The target is a bacterial HTH gntR-type domain-containing protein: MAWTLDSDRPIFLQIVERIQTDIVSGRYQPGDKLPSVRDLAAEASVNPNTMQKAFAELERTGLVYSRRTSGRFITEDCHMIEQLKTSLATKKMEEFLAQMRQLGFQNDEILSLMNQTMKGEKQ

The starting binder is a nanobody, numbered sequentially along its chain: EVQLLESGGGLVQPGGSLRLSCAASGRNSDADTMGWFRQAPGKGREFVATIARYGGSTYYGDSVKGRFTISRDNSKNTAYLQMNSLRAEDTAVYYCAAVNLIIANPRSSRAYDYWGQGTQVTVSS

Modelled complex:
């Protein structure tokens, strides 16, 4: 269950991004309790202080809230989670398009390749 | 390392309009979320509007909804605030804010890492 972390970017941001993905994909549900900082730091093989910073960021940005003696929980605001999901998906789409343009593809070529790729998946 | 430069403030009569701009520069200046806050004399910082880079989602403070419009040009890393039907209570220093993270609650000033120096908007007859 080790996490794959890129040393070229701040580790705490990658932790935030991973937990965001887990929430929008449904691995964590609205109102779920997060594992402790210590447990997640061990799982991710990161310094507990770095995991604490990531938890602070999640709380600061509204995705996670604290109950005084009970720990930290995923927001119960399902509209907030749906908006986050859309923003994360759009970011991945824009990164994909930027990479395709770096390879020299035009918009119509990208669309054709996407259609071919999706048809090959035999949905 | 992200630097924000506001422009477009000034003096305007009630009912008038202004357009604020905030240009982001420096490394990682393609901020995931950009927005505007304002601070009137003797008051705390108030949420005005924010816009996400991805999906173009916008959020407005209740006091400006319907009168102000936020937009962004991602190719220029610039956010704009069109302020229409201005009132005396809109008088404030307007601060641009940004963060390189997709955030769940864009209304909280705590969520933003980078701030401009502010531009004065004065609505007076």
């Amino acid at each position: 269950m080790a996490w794959t972390l890129d040393s070229d970017r701040p580790i705490f941001l990658q932790i935030v991004e991973r937990i965001q993905t887990d929430i929008v994909s449904g691995r964590y549900q609205p109102g779920d309790k997060l594992p402790s900082v210590r447990d997640l730091a061990a799982e991710a093989s990161v310094n507990p202080n770095t995991m604490q910073k990531a938890f602070a960021e999640l709380e600061r940005t509204g995705l996670v809230y604290s109950r005084r003696t009970s720990g930290r929980f995923i927001t119960e605001d399902c509209h907030m989670i749906e908006q986050l999901k859309t923003s994360l998906a759009t970011k991945k789409m824009e990164e994909f398009l930027a990479q395709m343009r770096q390879l020299g593809f035009q918009n119509d070529e990208i669309l054709s390749l996407m259609n071919q790729t999706m048809k090959g998946e035999k949905q | 390392e992200v630097q924000l430069l506001e422009s477009g403030g000034g003096l305007v009569q009630p009912g008038g309009s202004l357009r604020l701009s905030c240009a982001a520069s420096g490394r990682n200046s393609d901020a995931d979320t950009m927005g505007w806050f304002r601070q009137a004399p003797g008051k705390g910082r108030e949420f005005v509007a924010t816009i996400a880079r991805y999906g173009g989602s916008t959020y407005y403070g209740d006091s400006v909804k319907g009168r102000f419009t936020i937009s962004r040009d991602n190719s220029k890393n610039t956010a704009y605030l069109q302020m229409n039907s201005l009132r005396a209570e809109d008088t404030a220093v307007y601060y641009c804010a940004a963060v390189n993270l997709i955030i769940a609650n864009p209304r909280s000033s705590r969520a933003y890492d980078y701030w401009g120096q502010g531009t004065q908007v004065t609505v007076s007859s």

All structures here are computed, so read every effect on binding as a prediction, not a measurement.

Do R110K, A111M and D113A, in the binder's CDR3 loop, compromise predicted binding relative to the starting design? No, they roughly match it. Positions 110 and 111 keep their backbone hydrogen bonds to target R60, bonds that need no particular side chain. M111 adds packing against target T61, but K110 loses the arginine's packing on R60, and A113 gives up a salt bridge to it. Gains and losses may cancel, and the starting design remains the running best.

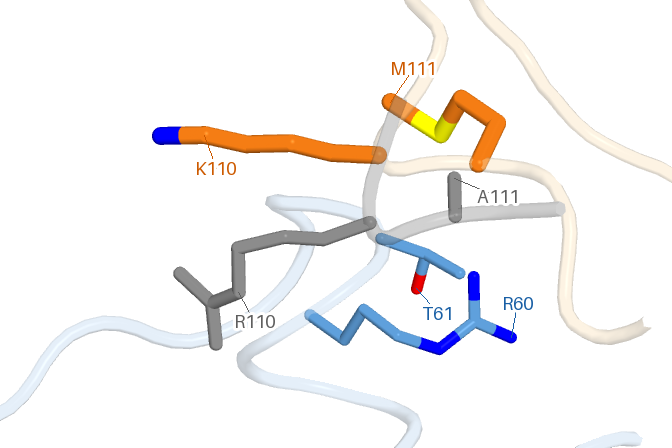
A111M and R110K near target R60 and T61, with old side chains gray, new ones orange and target residues blue. The close-ups each come from a single predicted structure, whose polar contacts are dashed; a bond that most other predictions lack is treated as absent in the text.

Is it correct to say that Y54D, G55P and Y59V, all in CDR2, outperform the running best? No, they are predicted to underperform badly. Binder Y54 lay against target S87, T90, K91 and E94, while Y59 hydrogen-bonded to Q83. The variant has no reliable pose, so explanations are inferences: both aromatic rings are gone, and proline restricts a backbone that glycine left flexible.

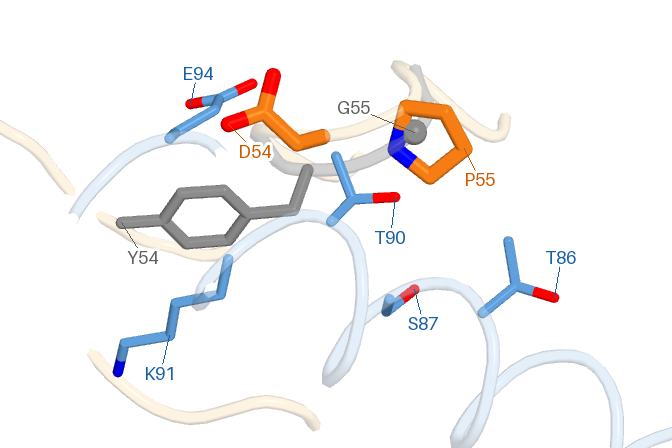
Y54D and G55P overlaid on the earlier pose, near target S87, T90, K91 and E94.

With Y54N in CDR2 and I103T and Y112R in CDR3, does the binder still hold on as well? No, its modelled grip is far weaker. No convincing placement emerges. Smaller polar side chains may poorly replace Y54 on the target helix and I103 against target T61, while R112 could bring positive charge near target R60.

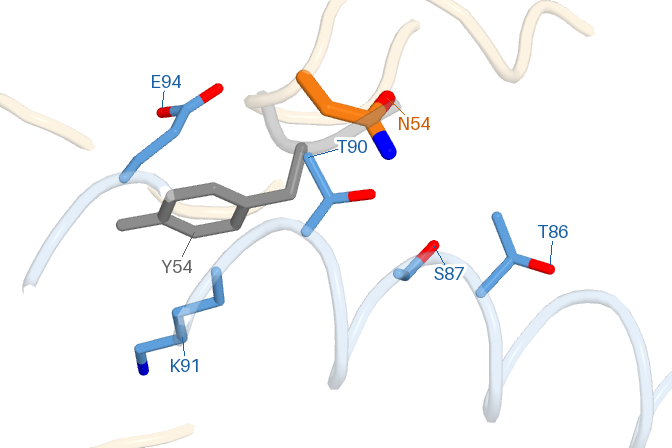
Y54N overlaid on the earlier pose, beside target S87, T90, K91 and E94.

If the binder carried Y54V, I102K and A104I, would binding get stronger? No, it is expected to weaken sharply. Binder I102 rested against target L84, S87, L88 and K91, a partly greasy surface where lysine's charge may be unwelcome. A104, which touched target G62, L63 and M80, also changes shape, and the Y54 ring disappears. With no trustworthy pose, the blame cannot be divided.

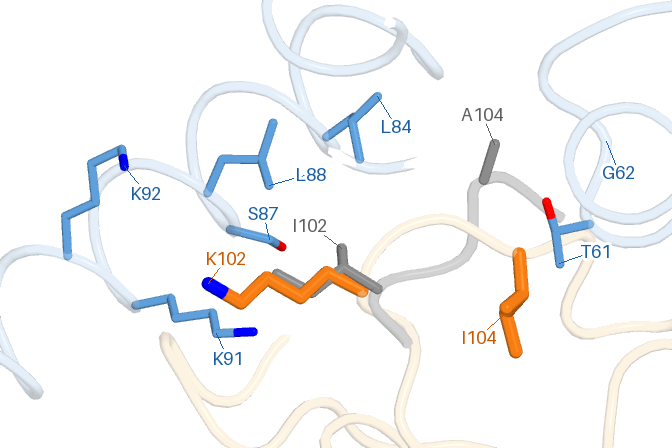
I102K and A104I overlaid on the earlier pose, with target T61, G62, L84, L88 and K91.

Would you keep or drop G55D, L101I and I103F? Drop them; predicted binding suffers greatly. Binder G55 only grazed target T90, L101 brushed the surface around V16, and I103 leaned on T61. The variant's position is uncertain, and these modest contacts do not explain so large a loss.

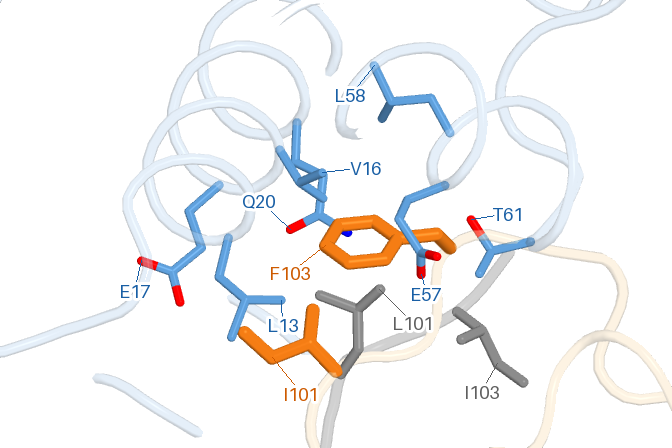
L101I and I103F overlaid on the earlier pose, near target L13, V16, Q20 and T61.

Do Y59F, L101Y and A104R compromise binding? Yes, severely, by prediction. Phenylalanine lacks the hydroxyl that Y59 could offer target Q83, and arginine brings a long, charged chain to the nonpolar patch at target L63 and M80. Either might matter, as might the ring at 101, but no dependable pose settles it.

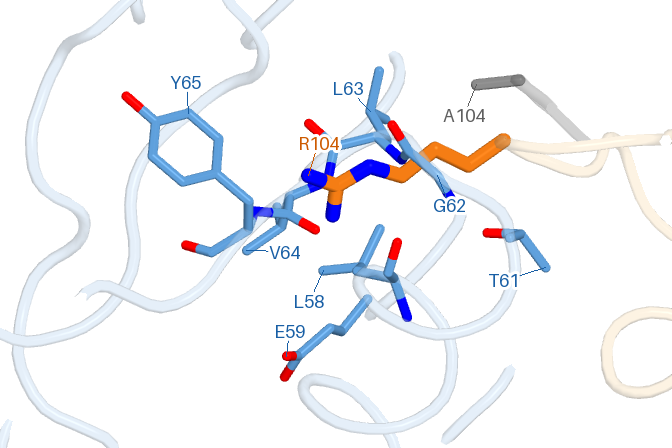
A104R overlaid on the earlier pose, near target T61, G62 and L63.

Does a variant with I102R, A104S and Y112D outperform the running best? No, its computed binding falls far short. It finds no clear pose. Binder Y112 hardly reached target R60, so the likelier cost is making 102 and 104 polar where they faced the target's leucines and methionine.

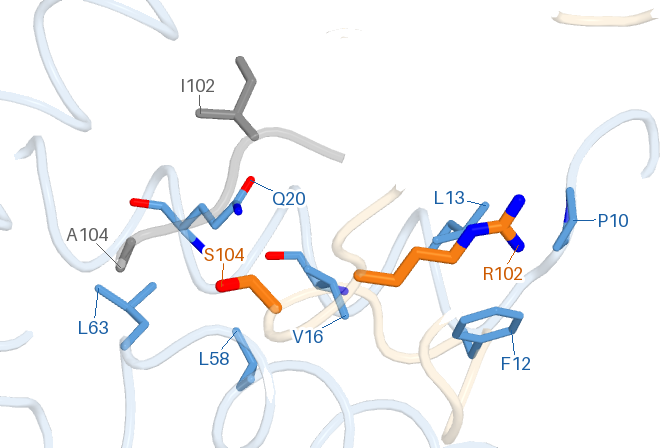
I102R and A104S overlaid on the earlier pose, with target L13, V16, Q20 and L63.

With I102M, A104Y and N105W, does the binder hold on as well as before? No, it is predicted to hold much less well. The backbones of binder A104 and N105 both hydrogen-bonded to the backbone of target T61. Adjacent large rings might disturb that arrangement, and methionine changes the shape at 102, though the variant's placement is too doubtful to tell.

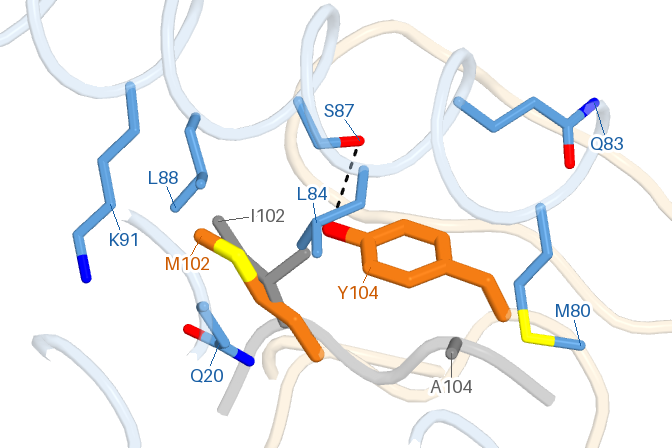
I102M and A104Y with target Q20, M80, L84 and L88.

Would G55Y, I102F and A111G strengthen binding? No, they would weaken it in the prediction. There is no secure pose. Phenylalanine keeps 102 hydrophobic but may fit target L84 and L88 less well than isoleucine, and glycine could loosen the backbone that bonds to target R60. Adding bulk at 55 is another possible cost.

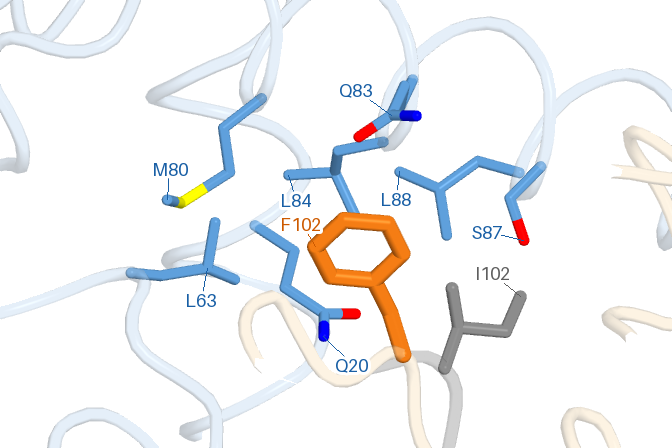
I102F with target Q20, L63, L84, S87 and L88.

Would you keep Y54D, G55D and R110I? Drop them; modelled binding declines steeply. The new aspartates would sit near target E94, where like charges could repel. The packing of Y54 on the helix and of R110 on target R60 is also at risk, although no firm pose confirms this.

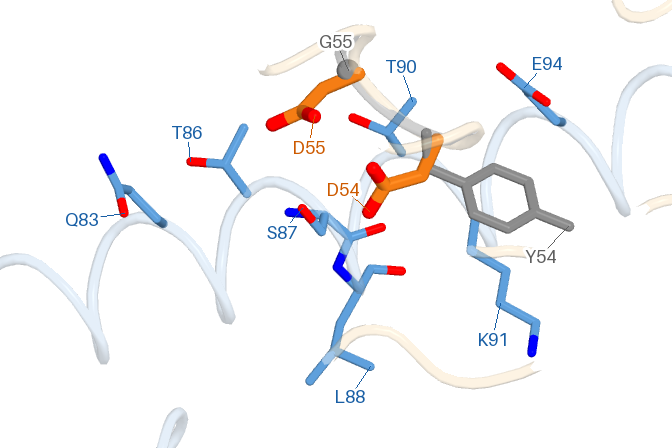
Y54D and G55D overlaid on the earlier pose, near target T90, K91 and E94.

Do the CDR3 mutations N100L, A104P and A111G compromise binding? Yes, the predicted loss is large. Binder N100 had no lasting target contact, but A104 bonded to target T61 through its backbone. Proline cannot donate a backbone hydrogen bond and may bend the loop, one possible reason the variant lacks a credible pose.

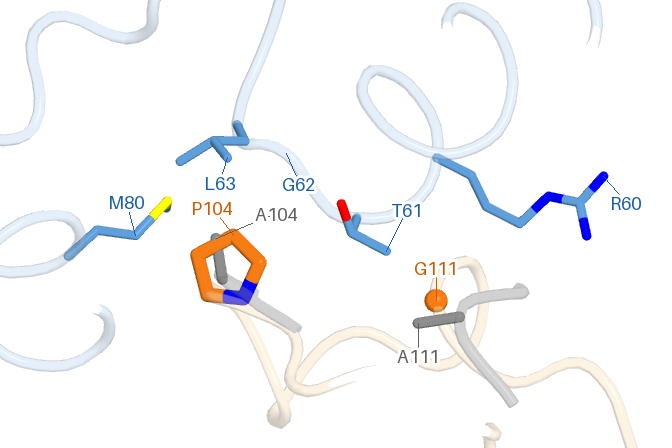
A104P and A111G near target R60, T61, G62 and L63.

Is it correct that Y54Q, G55S and Y112Q outperform the running best? No, they fare far worse in the prediction. The pose is unresolved. Since binder G55 and Y112 scarcely met the target, suspicion falls on losing Y54's broad face against target T90, K91 and E94, though this step does not isolate it.

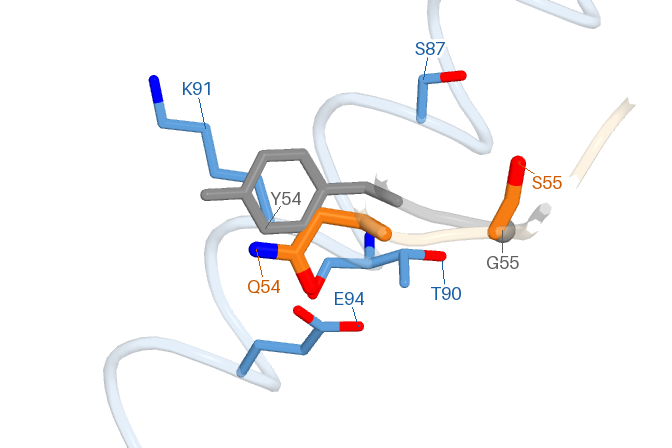
Y54Q and G55S overlaid on the earlier pose, beside target S87, T90, K91 and E94.

With N100M, L101I and D113A in CDR3, does the binder hold on as well? Yes, and far better, by prediction. M100 reaches target L13, where asparagine had no steady contact, and I101 turns leucine's glancing touch into packing on V16 and T61. Covering these nonpolar surfaces plausibly outweighs losing D113's salt bridge to target R60 and A104's backbone bond to T61. L101I and D113A each appeared earlier without a gain, which points toward M100 or the combination. This becomes the running best, with all three mutations carried forward.

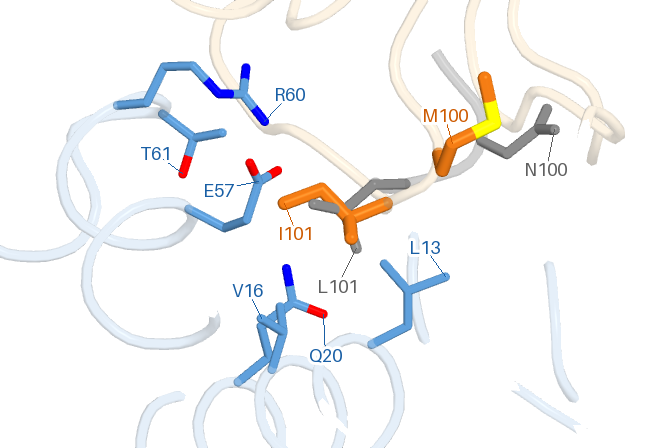
L101I and N100M with target L13, V16, Q20 and T61.

If this binder also carried A104W, R110K and A111M, would binding get stronger? Yes, it is predicted to. A104 now touched only target M80 and L84; tryptophan keeps these and spreads over T61, L63 and Q83. Its broad ring seems suited to this largely nonpolar patch. The other replacements at 104, including tyrosine, fared badly, but on the starting design and with different companions.

K110 forms a backbone hydrogen bond to target R60, which R110 now only skimmed, and M111 keeps its own bond while adding packing on T61. That pair brought no gain in the first step, hinting at W104 without proving it. Binder D32 also regains a salt bridge to target K91. All three mutations join the running best.

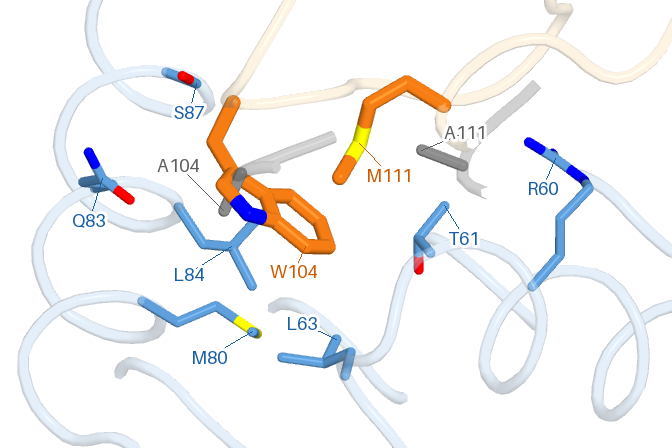
A104W and A111M with target R60, T61, L63, M80, Q83 and L84.

Would you keep G56D in CDR2 with V99I and I103H in CDR3? Drop them; expected binding suffers heavily. D56 puts negative charge close to target E94, and neighboring binder S57 loses its backbone hydrogen bond to that glutamate, suggesting repulsion. H103 preserves the backbone bond that I103 made to target S87, but I99 loses valine's faint touch on E57 and R60, and M111's bond to R60 disappears.

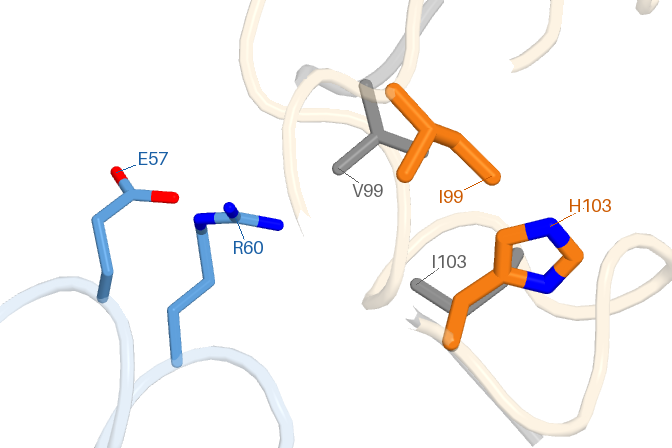
I103H and V99I with target E57 and R60.

The best design overall, predicted to bind far better than the start, carries N100M, L101I, A104W, R110K, A111M and D113A: EVQLLESGGGLVQPGGSLRLSCAASGRNSDADTMGWFRQAPGKGREFVATIARYGGSTYYGDSVKGRFTISRDNSKNTAYLQMNSLRAEDTAVYYCAAVMIIIWNPRSSKMYAYWGQGTQVTVSS

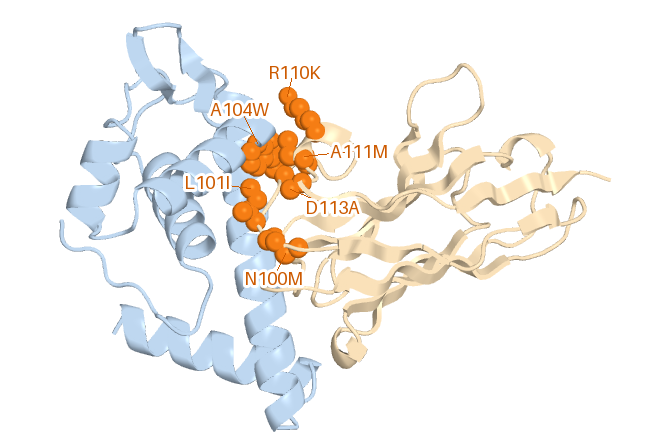
The final complex, target pale blue and binder pale orange, with side chains that differ from the start as orange spheres.

The predictions favor a hydrophobic CDR3 on this target: methionine at 100, isoleucine at 101 against target V16, isoleucine at 102 against S87, L88 and K91, tryptophan at 104 over L63, M80 and L84, and methionine at 111 on T61. Backbone hydrogen bonds appear to anchor the loop, from binder 102 to target Q20, 103 to S87, and 110 and 111 to R60, while the salt bridge from 113 is dispensable. Outside CDR3, they favor keeping binder Y54 against target E94, E95 and A98, S57 bonded to E94, and D32 paired with K91.

They disfavor acidic side chains near target E94, charge at binder 102 or 104, and proline at 55 or 104. Every variant that replaced Y54 or I102 was predicted to bind worse, though mutations always came in groups, so these preferences remain inferences.